# Side-chain swaps in a nanobody against a GreA/GreB domain protein

The nanobody covered a largely hydrophobic surface of its target, a transcription elongation factor GreA/GreB C-terminal domain-containing protein from Cytophagales. The site comprised strand and helix residues flanked by loops, one bearing an asparagine and another a proline-phenylalanine pair. All structures and binding effects below were computed, and none was tested by experiment.

Target sequence: MTNRIISKLDYQRLKKRIEQAKINARVSPTQLMKLVRGVDGATLLDPVKIPSDVVTMNSVVSLEYIDMDKHLDICLVYPEEADGARNRISIFAPLATALLGCQRGTVANLTTPFGSINIRINQILYQPEAAGDFSR

Starting nanobody: QVQLVESGGGLVQAGGSLRLSCAASGFTHEPIVAAWYRQAPGKEREWVAAIRISTGATKYADSVKGRFTISRDNAKNTVYLQMNSLKPEDTAVYYCYVESLDEYWGQGTQVTVSA

Structure prediction before any mutation:
Amino acid sequence: MTNRIISKLDYQRLKKRIEQAKINARVSPTQLMKLVRGVDGATLLDPVKIPSDVVTMNSVVSLEYIDMDKHLDICLVYPEEADGARNRISIFAPLATALLGCQRGTVANLTTPFGSINIRINQILYQPEAAGDFSR
Amino acid sequence: QVQLVESGGGLVQAGGSLRLSCAASGFTHEPIVAAWYRQAPGKEREWVAAIRISTGATKYADSVKGRFTISRDNAKNTVYLQMNSLKPEDTAVYYCYVESLDEYWGQGTQVTVSA
Repeated sequence: MTNRIISKLDYQRLKKRIEQAKINARVSPTQLMKLVRGVDGATLLDPVKIPSDVVTMNSVVSLEYIDMDKHLDICLVYPEEADGARNRISIFAPLATALLGCQRGTVANLTTPFGSINIRINQILYQPEAAGDFSR
Repeated sequence: QVQLVESGGGLVQAGGSLRLSCAASGFTHEPIVAAWYRQAPGKEREWVAAIRISTGATKYADSVKGRFTISRDNAKNTVYLQMNSLKPEDTAVYYCYVESLDEYWGQGTQVTVSA
């Protein structure tokens, strides 16, 4: 279990979507439980206390897919705001679930039939908390 | 929008063959892995076969090895599952799966193998 840092504001918002997803068949039970475990085990901080190098909801992060020579920037969003063409990735997606609450430099893992895909958080390009944006 | 559309399912006698297709569209990033899963009535969804897009490497569940072949047409963004020597236990809904920016699933196509 990875120790994550999640704002109390994000926590409240996530809990609502998690409860709705338990009733909704659109998210696999296995994937949902990964998010639940990560959120329930997290250190919760007031938004103003979140370190600027932590991935939060609505953060824009620069990623490196290790061993694939692939880089991309994504934004972690709530499911209703997902938009793959704009790299806005639902928190229920395995990639976003693996990143939430992690610090810059962390290597996240995605499981595939060929083993793990390893993804490094290179940079946080935008974090709402660091920008003083708490309305999202 | 990303869309995965399966086709090629149907009813076939044991020992027969079917070829499933999964046409992919709307991806802004090249897929990393494509795969087929299946779910028989009353059972959990299980992995069947996978192909790694960058290398073409394939991997199969033991239950289908030697009978099924996964392949991809690079030009058409289509993934195939050639199913030979079909058995009644292969009866299931078959789902196309793609890993890219997110995980994506097709709606499924029914395969029924009669004795």

Each variant was made from the template, the best design up to that point. Swaps always refer to binder residues.

## 1. V33->R/E103->A

V33 in CDR1 rested against target T112 and F114, and E103 in CDR3 against target P94. The variant was predicted to bind much more weakly. It could not be placed reliably on the target. A long, charged arginine may have suited the hydrophobic loop poorly, although either swap could have been responsible.

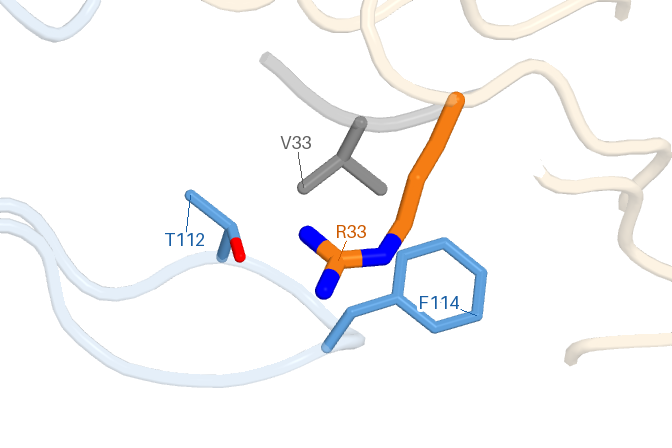
V33->R beside target T112 and F114, with the old side chain gray, the new one orange and target residues blue. Each close-up shows one of several predicted models, with close polar atoms joined by dashes; the text goes by what most predictions agree on, which may be fewer bonds.

## 2. H29->Y/I32->Y

In CDR1, H29 hydrogen-bonded to target N87, while I32 lay against target Y65, M68 and I117. Predicted binding was weaker. No dependable model of the complex emerged; one possibility was that a tyrosine ring was too bulky for the space around binder position 32.

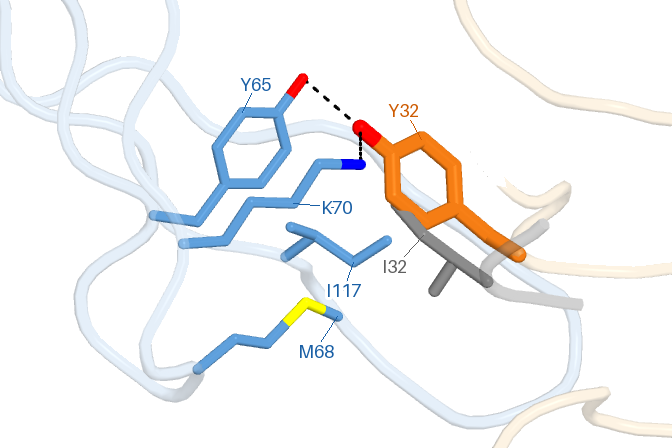
I32->Y with target Y65, M68, K70 and I117.

## 3. A50->V/E103->Q

A50 in CDR2 contacted target P113 and F114, and E103 contacted target P94. This pair was predicted to bind much more weakly. Its binding geometry was uncertain. Branched valine might have crowded the target loop, but a cost from changing E103 could not be excluded.

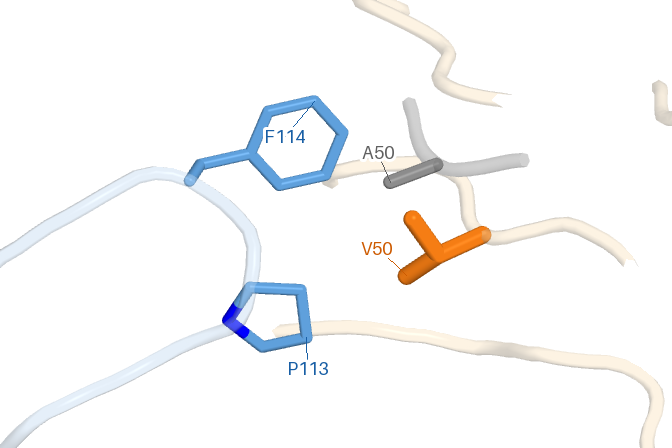
A50->V beside target P113 and F114.

## 4. T58->V/L101->G

T58 in CDR2 only grazed target F114, whereas L101 in CDR3 sat against target I89. Computed binding weakened greatly. No trustworthy arrangement of the partners was found. Glycine removed a hydrophobic side chain and may have loosened CDR3, though its effect was not isolated.

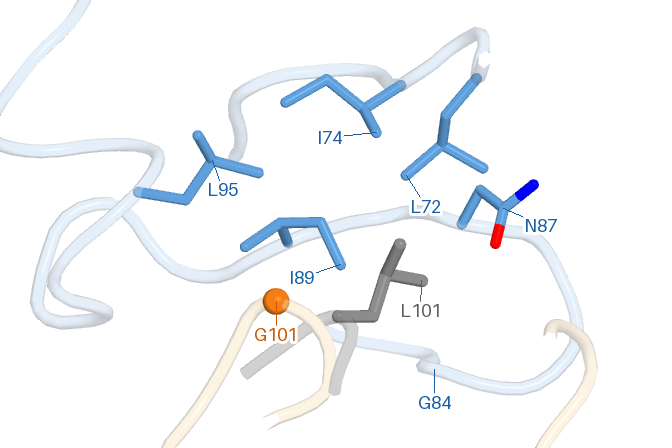
L101->G among target L72, I74, I89 and L95.

## 5. E99->Q

E99 in CDR3 made marginal contact with target L110. The variant was predicted to bind more tightly and became the template. Q99 settled against target T112, and binder V33 gained contact with target P113. Glutamine kept the reach of glutamate without its charge, which probably made it easier to bury beside this uncharged loop.

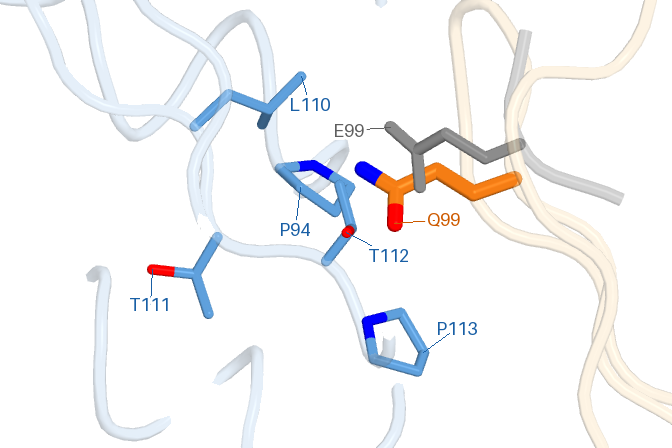
E99->Q with target P94, L110, T111, T112 and P113.

## 6. E30->I/S100->D

Neither E30 in CDR1 nor S100 in CDR3 touched the target consistently. The modelled complex bound more tightly, and both swaps were carried forward. I30 merely brushed target K70 and D100 had no persistent partner, so the contacts did not explain the gain.

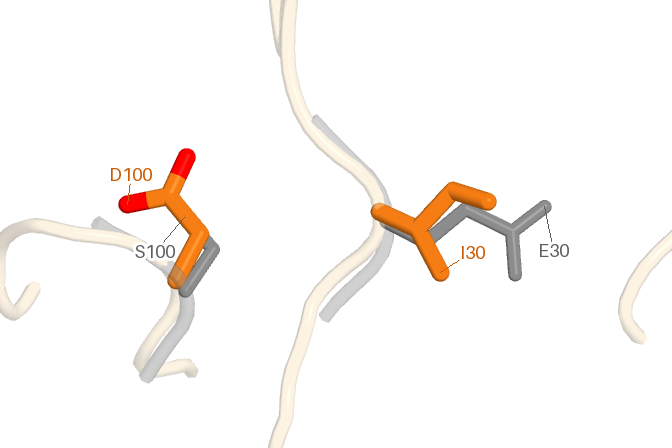
E30->I/S100->D, with no target residue near enough to be drawn.

## 7. H29->Y/L101->A

In the template, H29 touched target G84 and hydrogen-bonded to target N87, while L101 contacted target L72, I89 and L95. The variant was predicted to bind more tightly and replaced the template.

Y29 lay against target L72 and N87, and A101 retained only target I89. The binder's I30 backbone gained a hydrogen bond to target K70, and binder V2 and I32 picked up target G84 and Y65, respectively. Binder T28 lost its packing against target A85, as did binder A35 and Y37 against target P113. A larger ring and a smaller CDR3 side chain may together have let the nanobody reseat. Since variant 2 also contained H29->Y, that earlier loss may have reflected I32->Y or the different background.

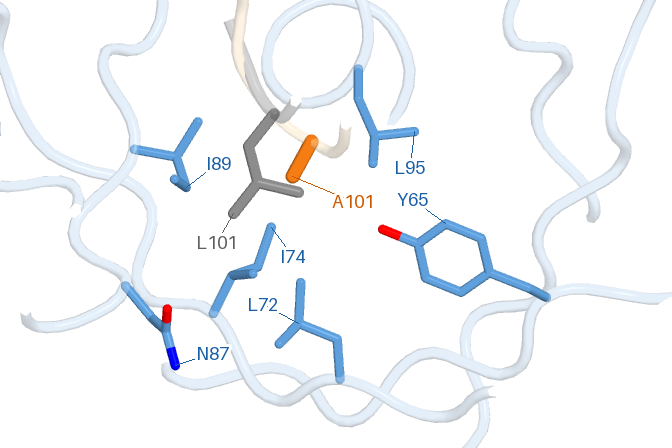
L101->A among target Y65, L72, I74, N87, I89 and L95.

## 8. I51->V

I51 in CDR2 lay at the fringe of target F114. Predicted binding was essentially unchanged, and the template was kept. V51 made the same glancing contact, suggesting that the lost carbon contributed little.

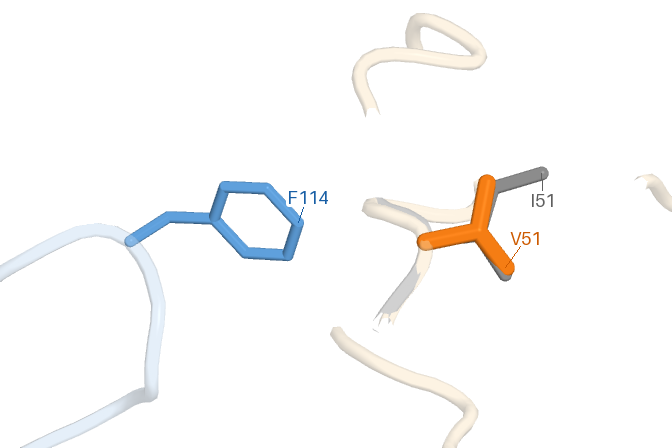
I51->V near target F114.

## 9. Q99->I/E103->W

Q99 hydrogen-bonded to the backbone of target T111 and contacted target T112; E103 only skimmed target P94. The variant was predicted to bind more weakly. I99 touched target P113 instead, and W103 found no stable partner. Binder V33 lost target P113, although binder T28 gained a hydrogen bond to target N87. Losing the glutamine's hydrogen bond was a plausible cause, but the tryptophan may also have contributed.

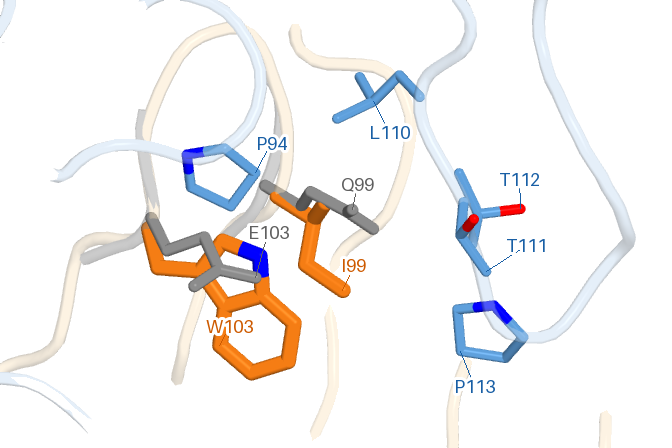
Q99->I/E103->W with target P94, L110, T111, T112 and P113.

## 10. Y29->F/A57->F

Y29 rested on target L72 and N87, and A57 in CDR2 scarcely reached target F114. Weaker binding was predicted. F29 kept both partners, F57 leaned on target F114, and binder T28 hydrogen-bonded to the backbone of target A85. However, binder D100 lost the packing it had by then formed against target Y65. Either the missing hydroxyl or the added CDR2 bulk could have shifted the fit.

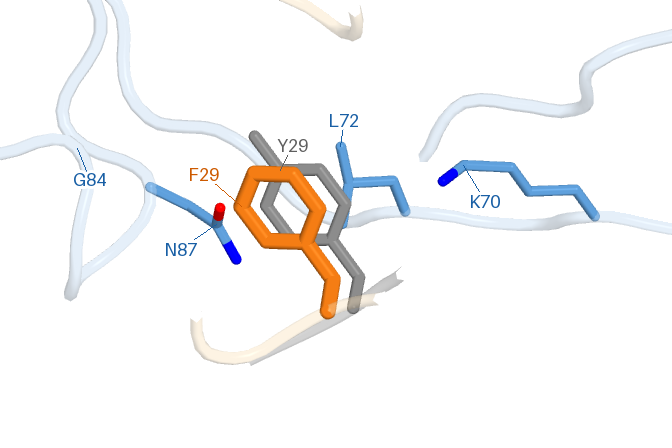
Y29->F with target K70, L72, G84 and N87.

## 11. A101->P

A101 contacted target I89. With this single swap, the nanobody was predicted to bind much more weakly. P101 touched both L72 and I89 of the target, so lost packing was not the explanation. Proline restricts the backbone and lacks an amide hydrogen, and it may have strained CDR3.

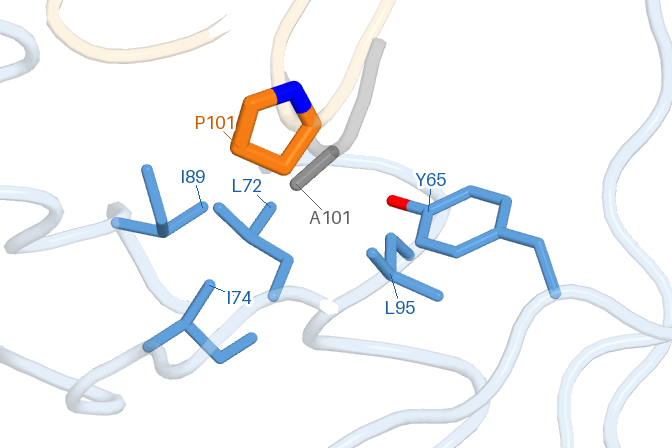
A101->P among target Y65, L72, I74, I89 and L95.

## 12. T28->M/T58->F

T28 in CDR1 lightly touched target A85 and N87, as T58 did target F114. The variant was expected to bind more weakly. M28 grazed only target A85, and F58 stayed marginal to target F114. These sparse contacts offered no clear reason for the loss.

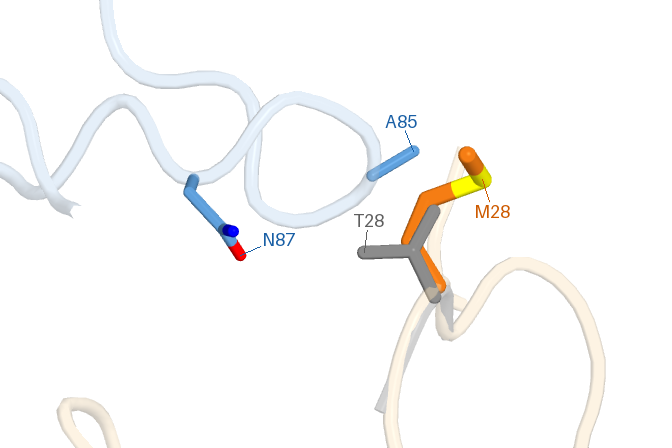
T28->M near target A85 and N87.

## 13. A57->P/A101->V

A57 bordered target F114, and A101 sat against target I89. Computed binding was about the same, so neither swap was retained. P57 remained peripheral, while V101 reached target L72, I74, I89 and L95. Binder T28 gained a hydrogen bond to target N87, and binder I32 lost target M68. The broader hydrophobic contact apparently added little or was offset elsewhere.

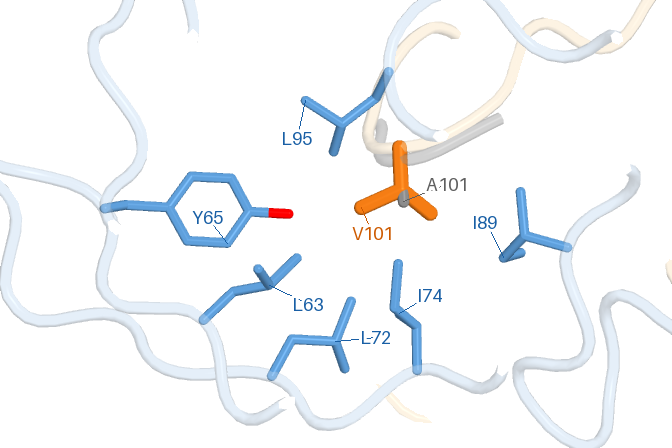
A101->V among target L63, Y65, L72, I74, I89 and L95.

## 14. G26->H/Y29->D

G26 in CDR1 just reached target A85, and Y29 lay against target L72 and N87. The variant was predicted to bind much more weakly. H26 had no lasting contact, and D29 kept only target L72. Binder V2 lost target G84, and binder D100 lost its hydrogen bond to target Y65. The hydrogen bond from binder K59 moved from the backbone of target P113 to that of F114, and binder A35 and A57 gained contacts on that loop. Placing a carboxylate beside a leucine was probably costly, though the loss of glycine could also have altered CDR1.

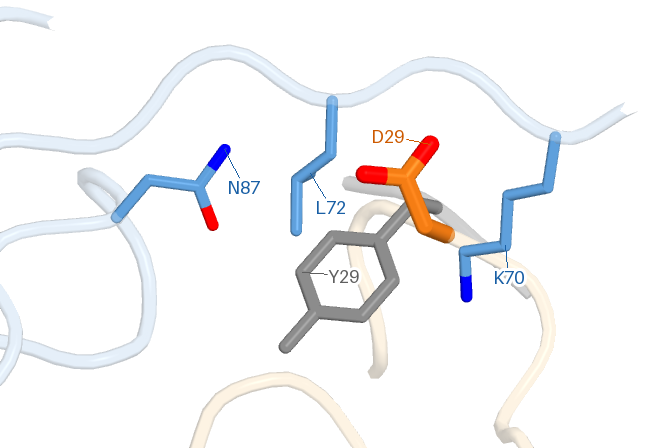
Y29->D with target K70, L72 and N87.

## 15. I32->L

I32 contacted target Y65, M68 and I117. The variant was predicted to bind about as tightly as the template, which was kept. L32 preserved those partners and added target K70, suggesting that this patch accepted either aliphatic shape.

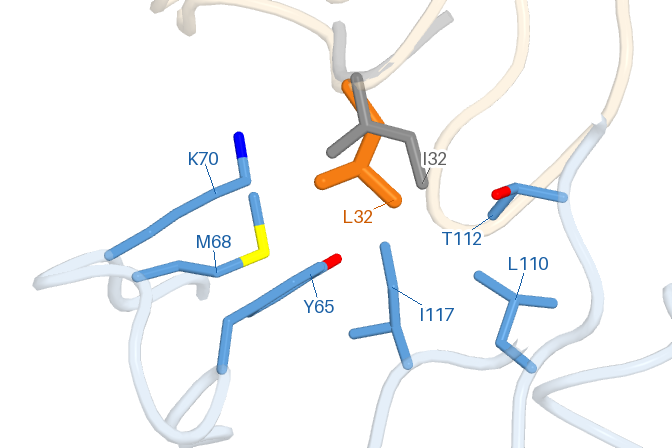
I32->L with target Y65, M68, K70 and I117.

## Final design and the target's preferences

The best design was variant 7, which carried H29->Y/E30->I/E99->Q/S100->D/L101->A and was predicted to bind much more tightly than the starting nanobody. Its interface was modelled with confidence.

Final nanobody: QVQLVESGGGLVQAGGSLRLSCAASGFTYIPIVAAWYRQAPGKEREWVAAIRISTGATKYADSVKGRFTISRDNAKNTVYLQMNSLKPEDTAVYYCYVQDADEYWGQGTQVTVSA

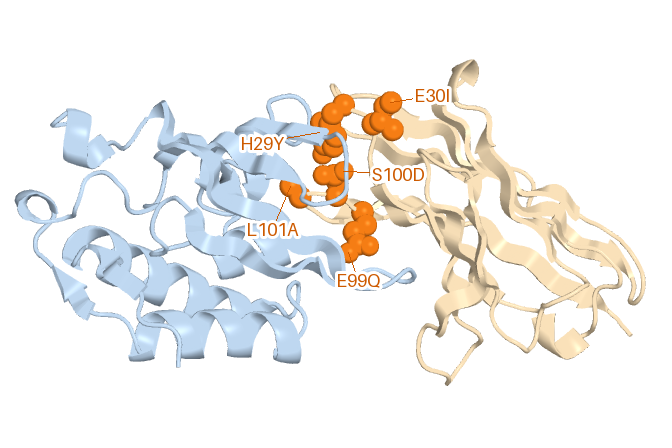
The final complex, with the target pale blue, the binder pale orange and side chains that differ from the start as orange spheres.

Across the target's strands, the predictions favored tyrosine at binder position 29, against target L72 and the loop residue N87, and isoleucine or leucine at binder position 32, beside target Y65 and I117. Binder position 101 suited a small nonpolar residue facing target I89: alanine, with valine tolerated. Binder I30 and D100 were favored as a pair. In the final model, the I30 backbone hydrogen-bonded to target K70, while D100 formed a salt bridge with that lysine and a hydrogen bond with target Y65.

At the target's T111 to F114 segment, the predictions favored neutral, polar glutamine at binder position 99, the only gain traced to a single swap. Binder V33, A50, R52 and K59 surrounded target F114, with K59 also hydrogen-bonding to the backbone of target P113.

The predictions argued most directly against proline at binder position 101. Paired swaps also cast doubt on glycine there, aspartate or phenylalanine at 29, isoleucine at 99, and larger side chains at 32, 33 and 50. Variants that added bulk at the interface's edge were all predicted to bind more weakly.